Lecture notes: a computed minibinder against a DUF309 domain

The target is a DUF309 domain-containing protein from Verrucomicrobiota, possibly one domain of a longer chain; DUF means "domain of unknown function". Every structure and every outcome below was computed, and nothing was measured at the bench, so whether any of these designs really binds is unknown.

Target sequence: MASQQGRDFDAHYLGYFECFNQELFYEAHDVLEELWLAQGKSGRNYAFYKGLIQLAGAFVHLQKNRLRPSVALFNLAEANLRQYRDRHERFEVAHALGLIAEWRGLVEAGGFEINPLSTSAPPRLGLVGDQS

The site was mostly helical. Its apolar and aromatic residues included Y26, W36, L37, I53, V60, L73 and L76. Around them stood charged residues: the acid E33 and the bases K50, K64, R66 and R68.

The binder was a 70-residue minibinder. Its starting sequence was the first baseline: MSREEIREEILEALFAFFFDYDSVDKVVDVIVKYFGSGISREKLREFLEKERRRSKDEDEFARSVLALLE

Modelled complex:
Amino acid sequence: MASQQGRDFDAHYLGYFECFNQELFYEAHDVLEELWLAQGKSGRNYAFYKGLIQLAGAFVHLQKNRLRPSVALFNLAEANLRQYRDRHERFEVAHALGLIAEWRGLVEAGGFEINPLSTSAPPRLGLVGDQS
Amino acid sequence: MSREEIREEILEALFAFFFDYDSVDKVVDVIVKYFGSGISREKLREFLEKERRRSKDEDEFARSVLALLE
């Protein structure tokens, strides 16, 4: 059951997905980093937010044609997100892990020479539907 | 190793650190590898973390750090 405090943090959390889905990956990381730092290392979402921040960062690197840095962040995001259940905070973690595997695989298949952002539809991440 | 190859290795580490707060020690390792003795690892870590927070974006961060390593 969601708390009223959870609703107060939802703006930064929702803002991450709004930005991410508009290919504003730098902005996505930036807005979620504010929430991440405010909750600190003792929060239950420390690794979860860190993983999402790193995932957005991986795509910032792809936008700048930095293929090896992007894979490094994909790996770190995966390690952080694996600590959570398939569904966490109304988000399908399994979907993010699948997206990481897909995009990392595309970079690796191209030999770190072909940027998959130039040849694939942009990534999307969605929250689980509202069940109000 | 050429000066450019060293610069590229440091740059790659700085780019990874910008979006991964926990990788600061990887940056420290690379910098110490090439620029060596005389700098405290703890002081370098503090500098990198401070500079990351002061910088507008990852490009400014990397440029700023590289400029200070001359």

In the starting model, binder helix 1 supplied F15, F18 and F19. F19 sat against target Y26, H29, G57, V60, H61 and L73. The loop after it supplied D20, Y21 and D22, helix 3 supplied R52, and helix 4 supplied E58 and D59. Each variant below was compared with the baseline of its moment, and replaced it only if it was superior.

1. The first variant combined two swaps on helix 1, F15->E and F19->D. It was far inferior by the score, and the baseline stayed. F15 had rested on target H61 and R66, and F19 on the apolar group around V60 and L73. Neither new side chain could be placed with confidence. A plausible reason is that acids are poor replacements for aromatic rings on an apolar surface.

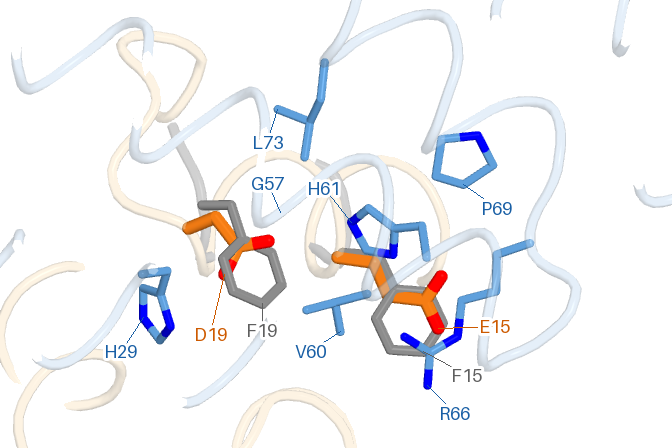
Close-up of F15->E and F19->D laid onto the earlier design's pose, old side chains gray, new ones orange, and target residues including H61, R66, V60 and L73 blue. Each close-up shows one of several predicted models, with close polar atoms joined by dashes; the text counts only contacts that most of the models share.

2. Next came D22->Y in the loop with R53->A on helix 3. The pair was predicted to be strongly deleterious, so the baseline was kept. D22 had formed a salt bridge with target K50, whereas R53 had no steady contact to lose. The new pose was not reliable, but tyrosine has no negative charge to offer K50, which probably counted against it.

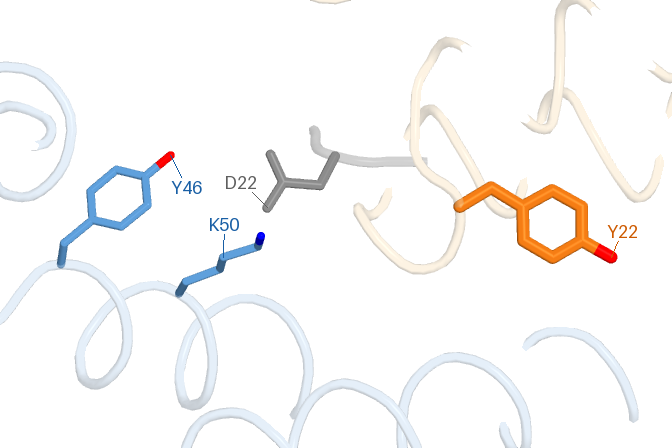
Close-up of D22->Y laid onto the earlier design's pose, with target Y46 and K50.

3. This variant changed two loop acids, D20->E and D22->G. It was predicted to impair binding, and the baseline did not change. D20 had made an H-bond to target Q54, and D22 the salt bridge with K50. Glycine has no side chain to pair with K50, a likely part of the loss; the share due to the longer acid at 20 cannot be separated, and neither residue was confidently placed.

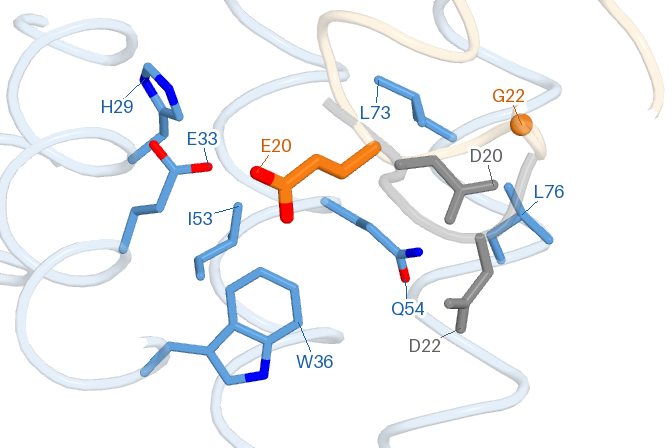
Close-up of D20->E and D22->G laid onto the earlier design's pose, with target residues including E33, W36 and Q54.

4. A single swap followed, F19->H. It was expected to reduce affinity greatly, and the baseline stood. Because nothing else changed, the result belongs to position 19. Phenylalanine had covered target Y26, V60 and L73 among others; histidine is more polar, which probably suits those neighbors less well. Its modelled position was uncertain.

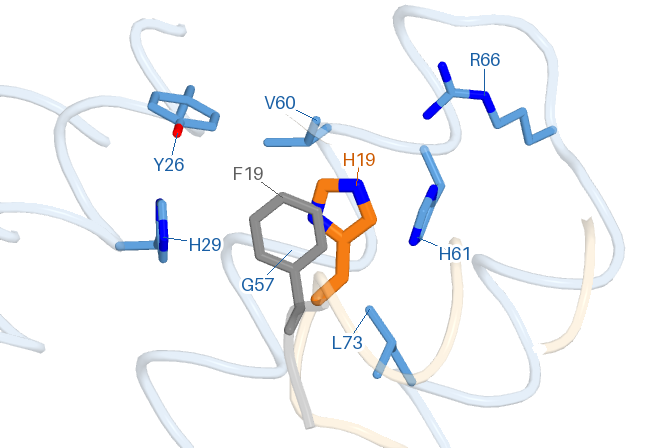
Close-up of F19->H laid onto the earlier design's pose, with target residues including Y26, H29, V60 and L73.

5. Two swaps toward the binder's C-terminal end came next, R53->N on helix 3 and E58->Y on helix 4. The variant was inferior by the score and was dropped. E58 had formed salt bridges with target K64 and R66, while R53 had no steady contact. A bulky, uncharged ring in place of a compact acid beside two bases may explain the drop, though the new pose was not dependable.

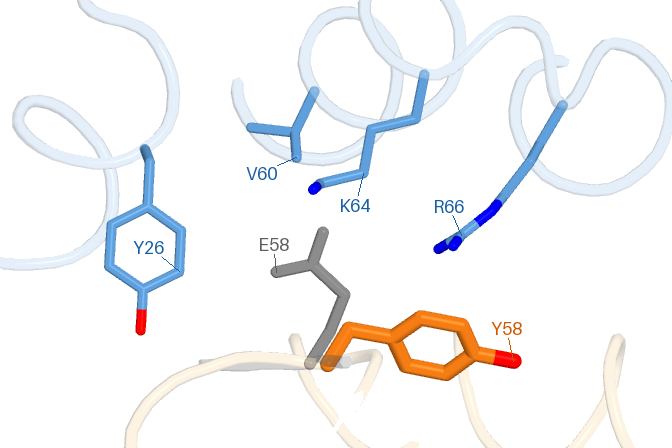
Close-up of E58->Y, with target Y26, V60, K64 and R66.

6. The same two positions were changed again, to R53->T and E58->A. This time the prediction was essentially neutral, and the baseline was retained. A58 lost both salt bridges and kept only a marginal contact with target R66; T53, like R53, had no steady contact. Elsewhere, binder Y21 gained an H-bond to target E33, which may have offset some of the loss.

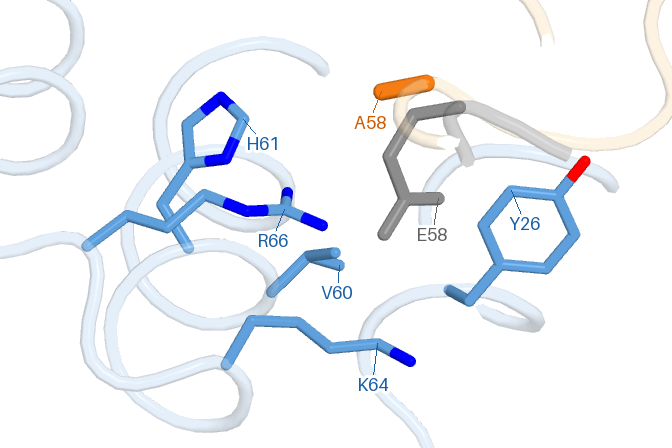
Close-up of E58->A, with target residues including K64 and R66.

7. Helix 1 was revisited with F15->D and F19->L. The variant was predicted to be deleterious, and the baseline remained. Neither side chain had a trustworthy position. Leucine is still apolar, so the acid at 15, which replaced a ring resting on target H61 and R66, is the more obvious suspect, but the pair does not settle it.

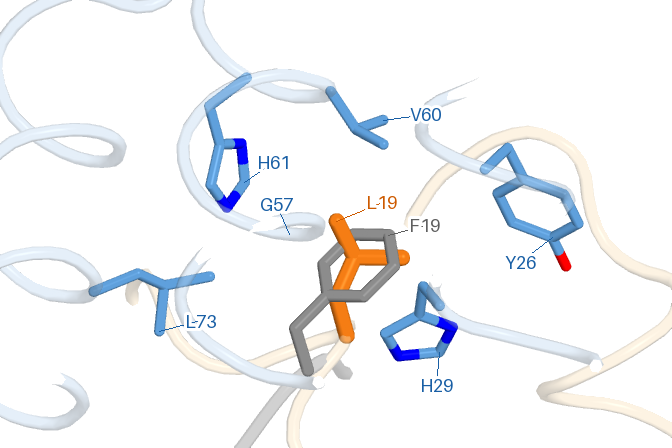
Close-up of F19->L, with target residues including Y26, H29, V60 and L73.

8. Here E12->D was paired with F15->Y, both on helix 1. The variant was superior by the score and became the new baseline, carrying D12 and Y15 forward. D12 now rested on target P69, which E12 had only grazed. Y15 kept the contacts with H61 and R66, added P69, and made a backbone H-bond to H61. F18 lost its firm contact with Y26. The wider contact with P69 probably helped, but the two swaps cannot be credited separately.

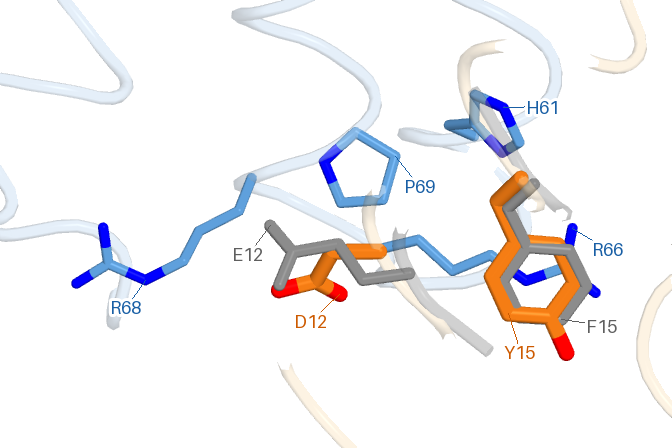
Close-up of E12->D and F15->Y, with target H61, R66, R68 and P69.

9. On this baseline, F19->M was tried alone. It was predicted to impair binding severely, and the baseline was kept. Yet M19 touched the same six target residues as F19 and added a backbone H-bond to H29. The binder did lose K56's backbone H-bond to Y26 and D59's salt bridge with K64, but the contacts do not clearly account for so large a drop.

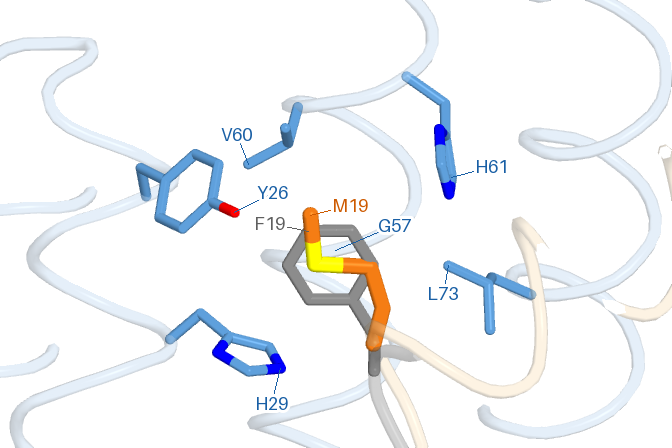
Close-up of F19->M, with target residues including Y26, H29, V60 and L73.

10. The next variant had F19->M again, now with A16->V one turn earlier on helix 1. It was predicted to be far better than the baseline and replaced it, so V16 and M19 were carried forward. M19 made the same contacts as in the previous variant, and the same two helix 4-side contacts were lost. What differed was V16, which rested on target P69 and L73 where alanine had only grazed them. D22 also gained an H-bond to Y46, E58 one to Y26, and Y21 a contact with L37. Valine's larger apolar side chain probably filled space that alanine left beside M19. Valine without M19 was not tried.

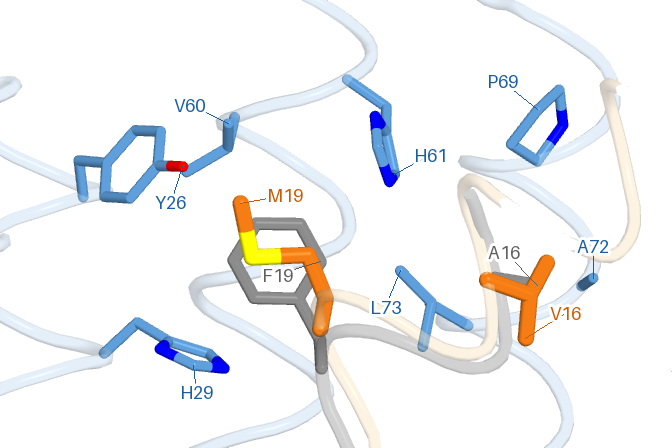
Close-up of A16->V and F19->M, with target residues including Y26, H29, P69 and L73.

11. Two more helix 1 swaps were D12->A and F18->L. Together they were expected to reduce affinity greatly, and the baseline stayed. A12 kept only a slight contact with target P69, and L18 had no steady one. V16 also lost L73, Y21 lost L37, and E58 lost its H-bond to Y26. Both new side chains are smaller, which may have loosened the fit, but the blame cannot be divided.

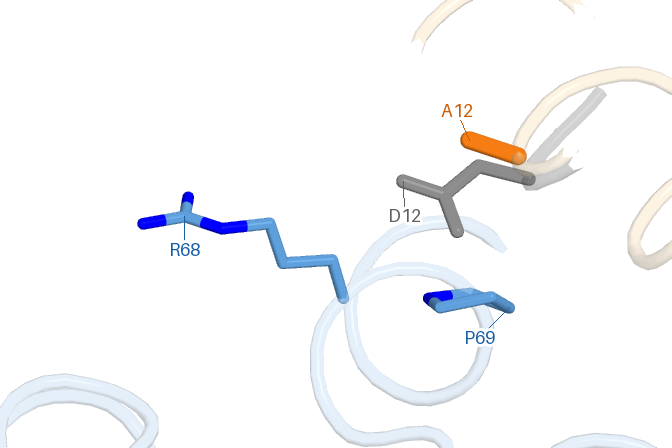
Close-up of D12->A, with target R68 and P69.

12. On helix 4, E58->R was joined by D59->E. The outcome was strongly deleterious by prediction, and the baseline held. E58 had paired with target K64 and R66 and touched Y26; R58 lost all of these and paired with D30 instead. E59 kept the salt bridge with R66. Putting a positive charge near two bases is the likeliest fault.

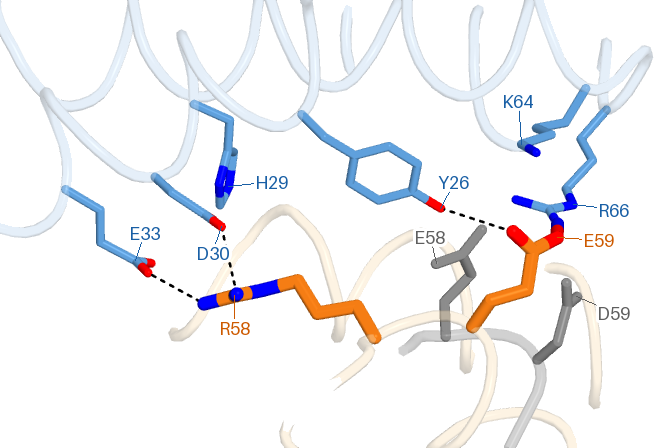
Close-up of E58->R and D59->E, with target residues including Y26, D30, K64 and R66.

13. D20->H was a lone swap in the loop. It was inferior by the score, so the baseline did not move. On paper H20 had more contacts than D20: an H-bond to target E33, contact with E33, W36 and I53, and a backbone H-bond to Q54. The contacts therefore do not explain the result, which is a reminder that counting them is not enough.

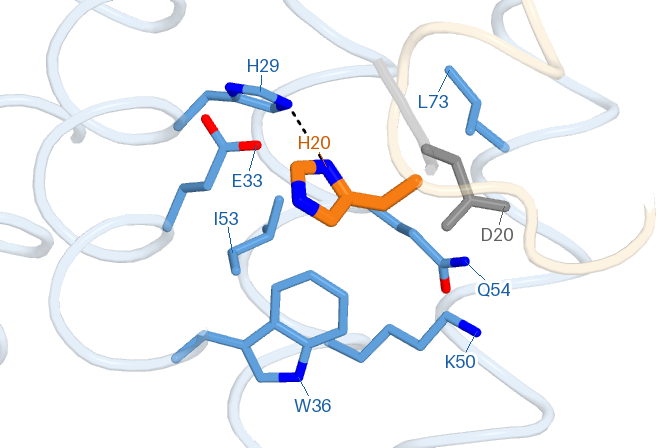
Close-up of D20->H, with target residues including E33, W36, I53 and Q54.

14. F18->V, also alone, was predicted to impair binding, and the baseline was kept. Both side chains only brushed the target, F18 at Y26 and V18 at Y26 and H29. The visible losses were elsewhere: V16 left L73, and E58 lost its H-bond to Y26. The smaller side chain may have shifted the helix slightly, though this is a guess.

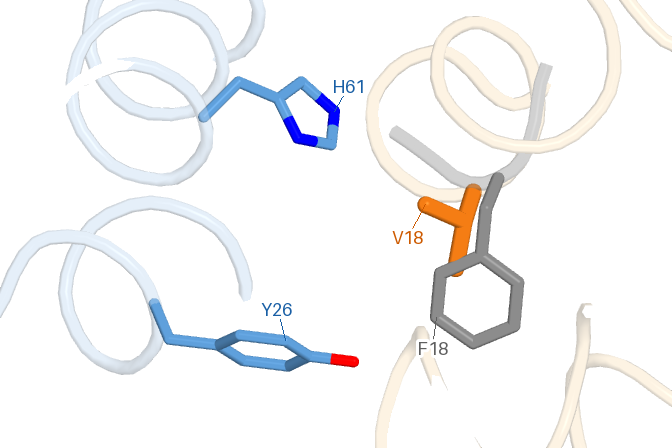
Close-up of F18->V, with target Y26 and H61.

15. F18->Y was then combined with R52->L on helix 3. The variant was far inferior by the score and was not adopted. Y18 still only brushed target Y26. L52 lost R52's salt bridge with E33, and leucine has no charge to restore it, a probable cause. Y21 gained an H-bond to E33 but lost L37, and D20 lost some contact with Q54.

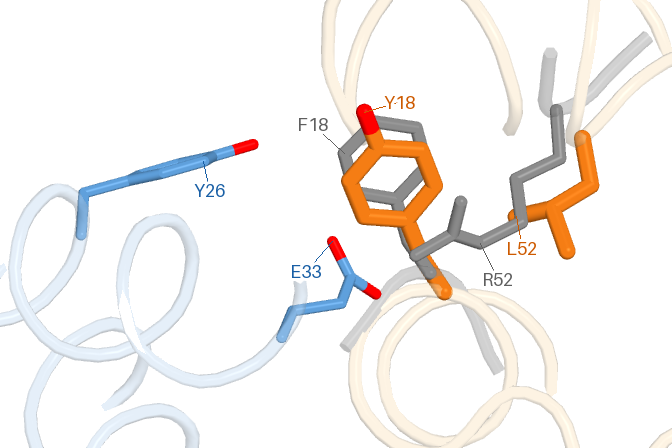
Close-up of F18->Y and R52->L, with target Y26 and E33.

16. K56->R was a single swap in the loop before helix 4. It was predicted to be neutral, and the baseline stayed. Neither side chain had a steady target contact, and both are positively charged, so little change is unsurprising.

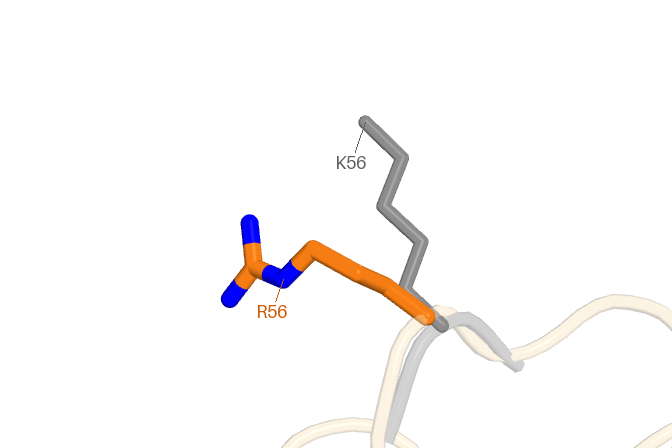
Close-up of K56->R, with no target residue close enough to be drawn.

17. Y15->F on helix 1 came with S23->Q in the loop. The pair was predicted to be strongly deleterious, and the baseline remained. Y15 had rested on target H61, R66 and P69, while S23 had only grazed L76. Neither new residue was placed reliably. Phenylalanine lacks tyrosine's hydroxyl and glutamine is bulkier than serine, but the contacts do not show which mattered.

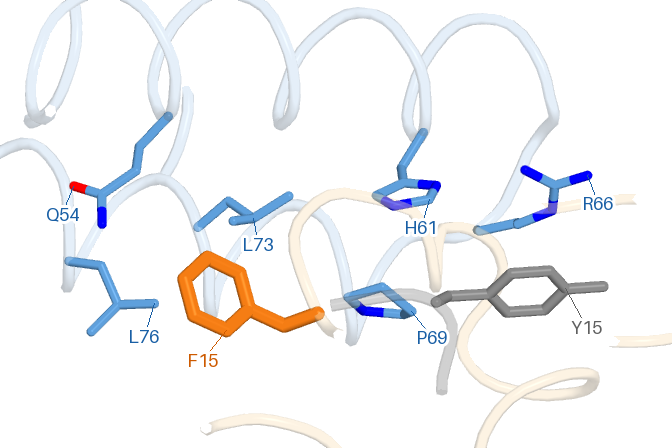
Close-up of Y15->F laid onto the earlier design's pose, with target residues including H61, R66 and P69.

18. D20->P in the loop was paired with E58->S on helix 4. Predicted binding fell sharply, and the baseline was kept. D20 had held target Q54 by an H-bond, and E58 had bridged to K64 and R66. Proline cannot supply the acid's polar group, and serine carries no charge, so both may have contributed; the pose was not reliable.

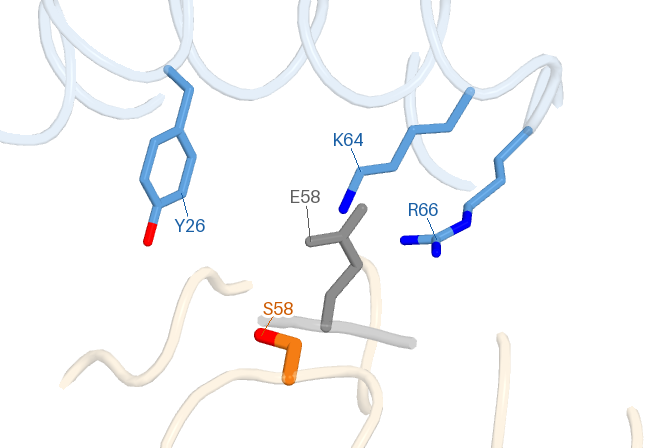
Close-up of E58->S, with target Y26, K64 and R66.

19. Y21->R was a single swap in the loop. It was superior by the score and became the baseline. Y21 had touched target E33, W36 and L37; R21 kept E33 and L37 but gave up W36. A positive charge near the acid E33 is a reasonable explanation, although no salt bridge was modelled.

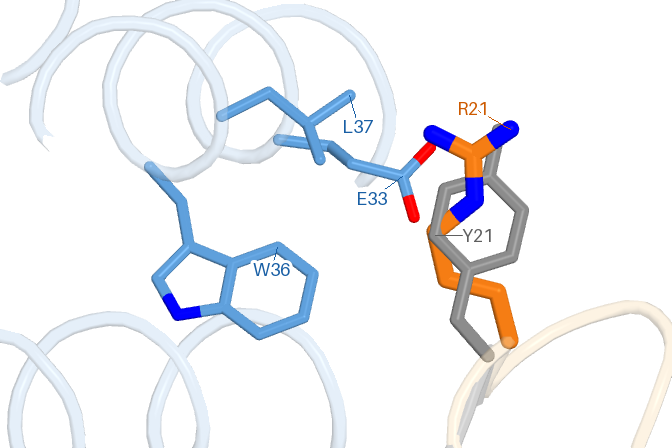
Close-up of Y21->R, with target E33, W36 and L37.

That last baseline was the best design overall, predicted to be far better than the start. It carried E12->D, F15->Y, A16->V, F19->M and Y21->R.

Final sequence: MSREEIREEILDALYVFFMDRDSVDKVVDVIVKYFGSGISREKLREFLEKERRRSKDEDEFARSVLALLE

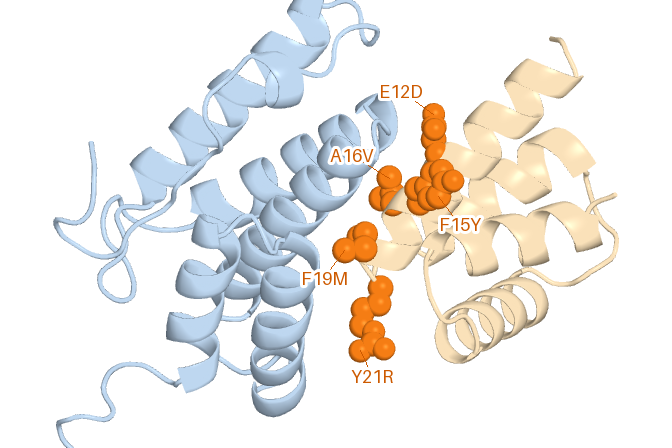
The whole final complex, target pale blue and binder pale orange, with the side chains that differ from the start as orange spheres.

What does this target want from a binder? The predictions favor a helix 1 with an apolar face. Position 19 needs a large apolar side chain against Y26, V60 and L73: histidine alone failed there, and methionine scored well only with V16 beside it. Position 15 favors an aromatic ring near H61, R66 and P69; both acids tried there lost, though always in pairs. Position 18 is best left as phenylalanine, even though its own contact is slight, and D12 is worth keeping, with less certainty.

In the loop, the predictions favor aspartate at 20, near Q54, and at 22, near K50, and arginine at 21, near E33. On helix 4, an acid at 58 suits K64 and R66, but alanine was tolerated in the early background, so the firmer advice is to avoid arginine or a bulky neutral ring there. R52 probably earns its place opposite E33, while position 56 accepts either lysine or arginine. Above all, swaps should be judged in context: the same methionine was predicted to hurt beside alanine and to help beside valine.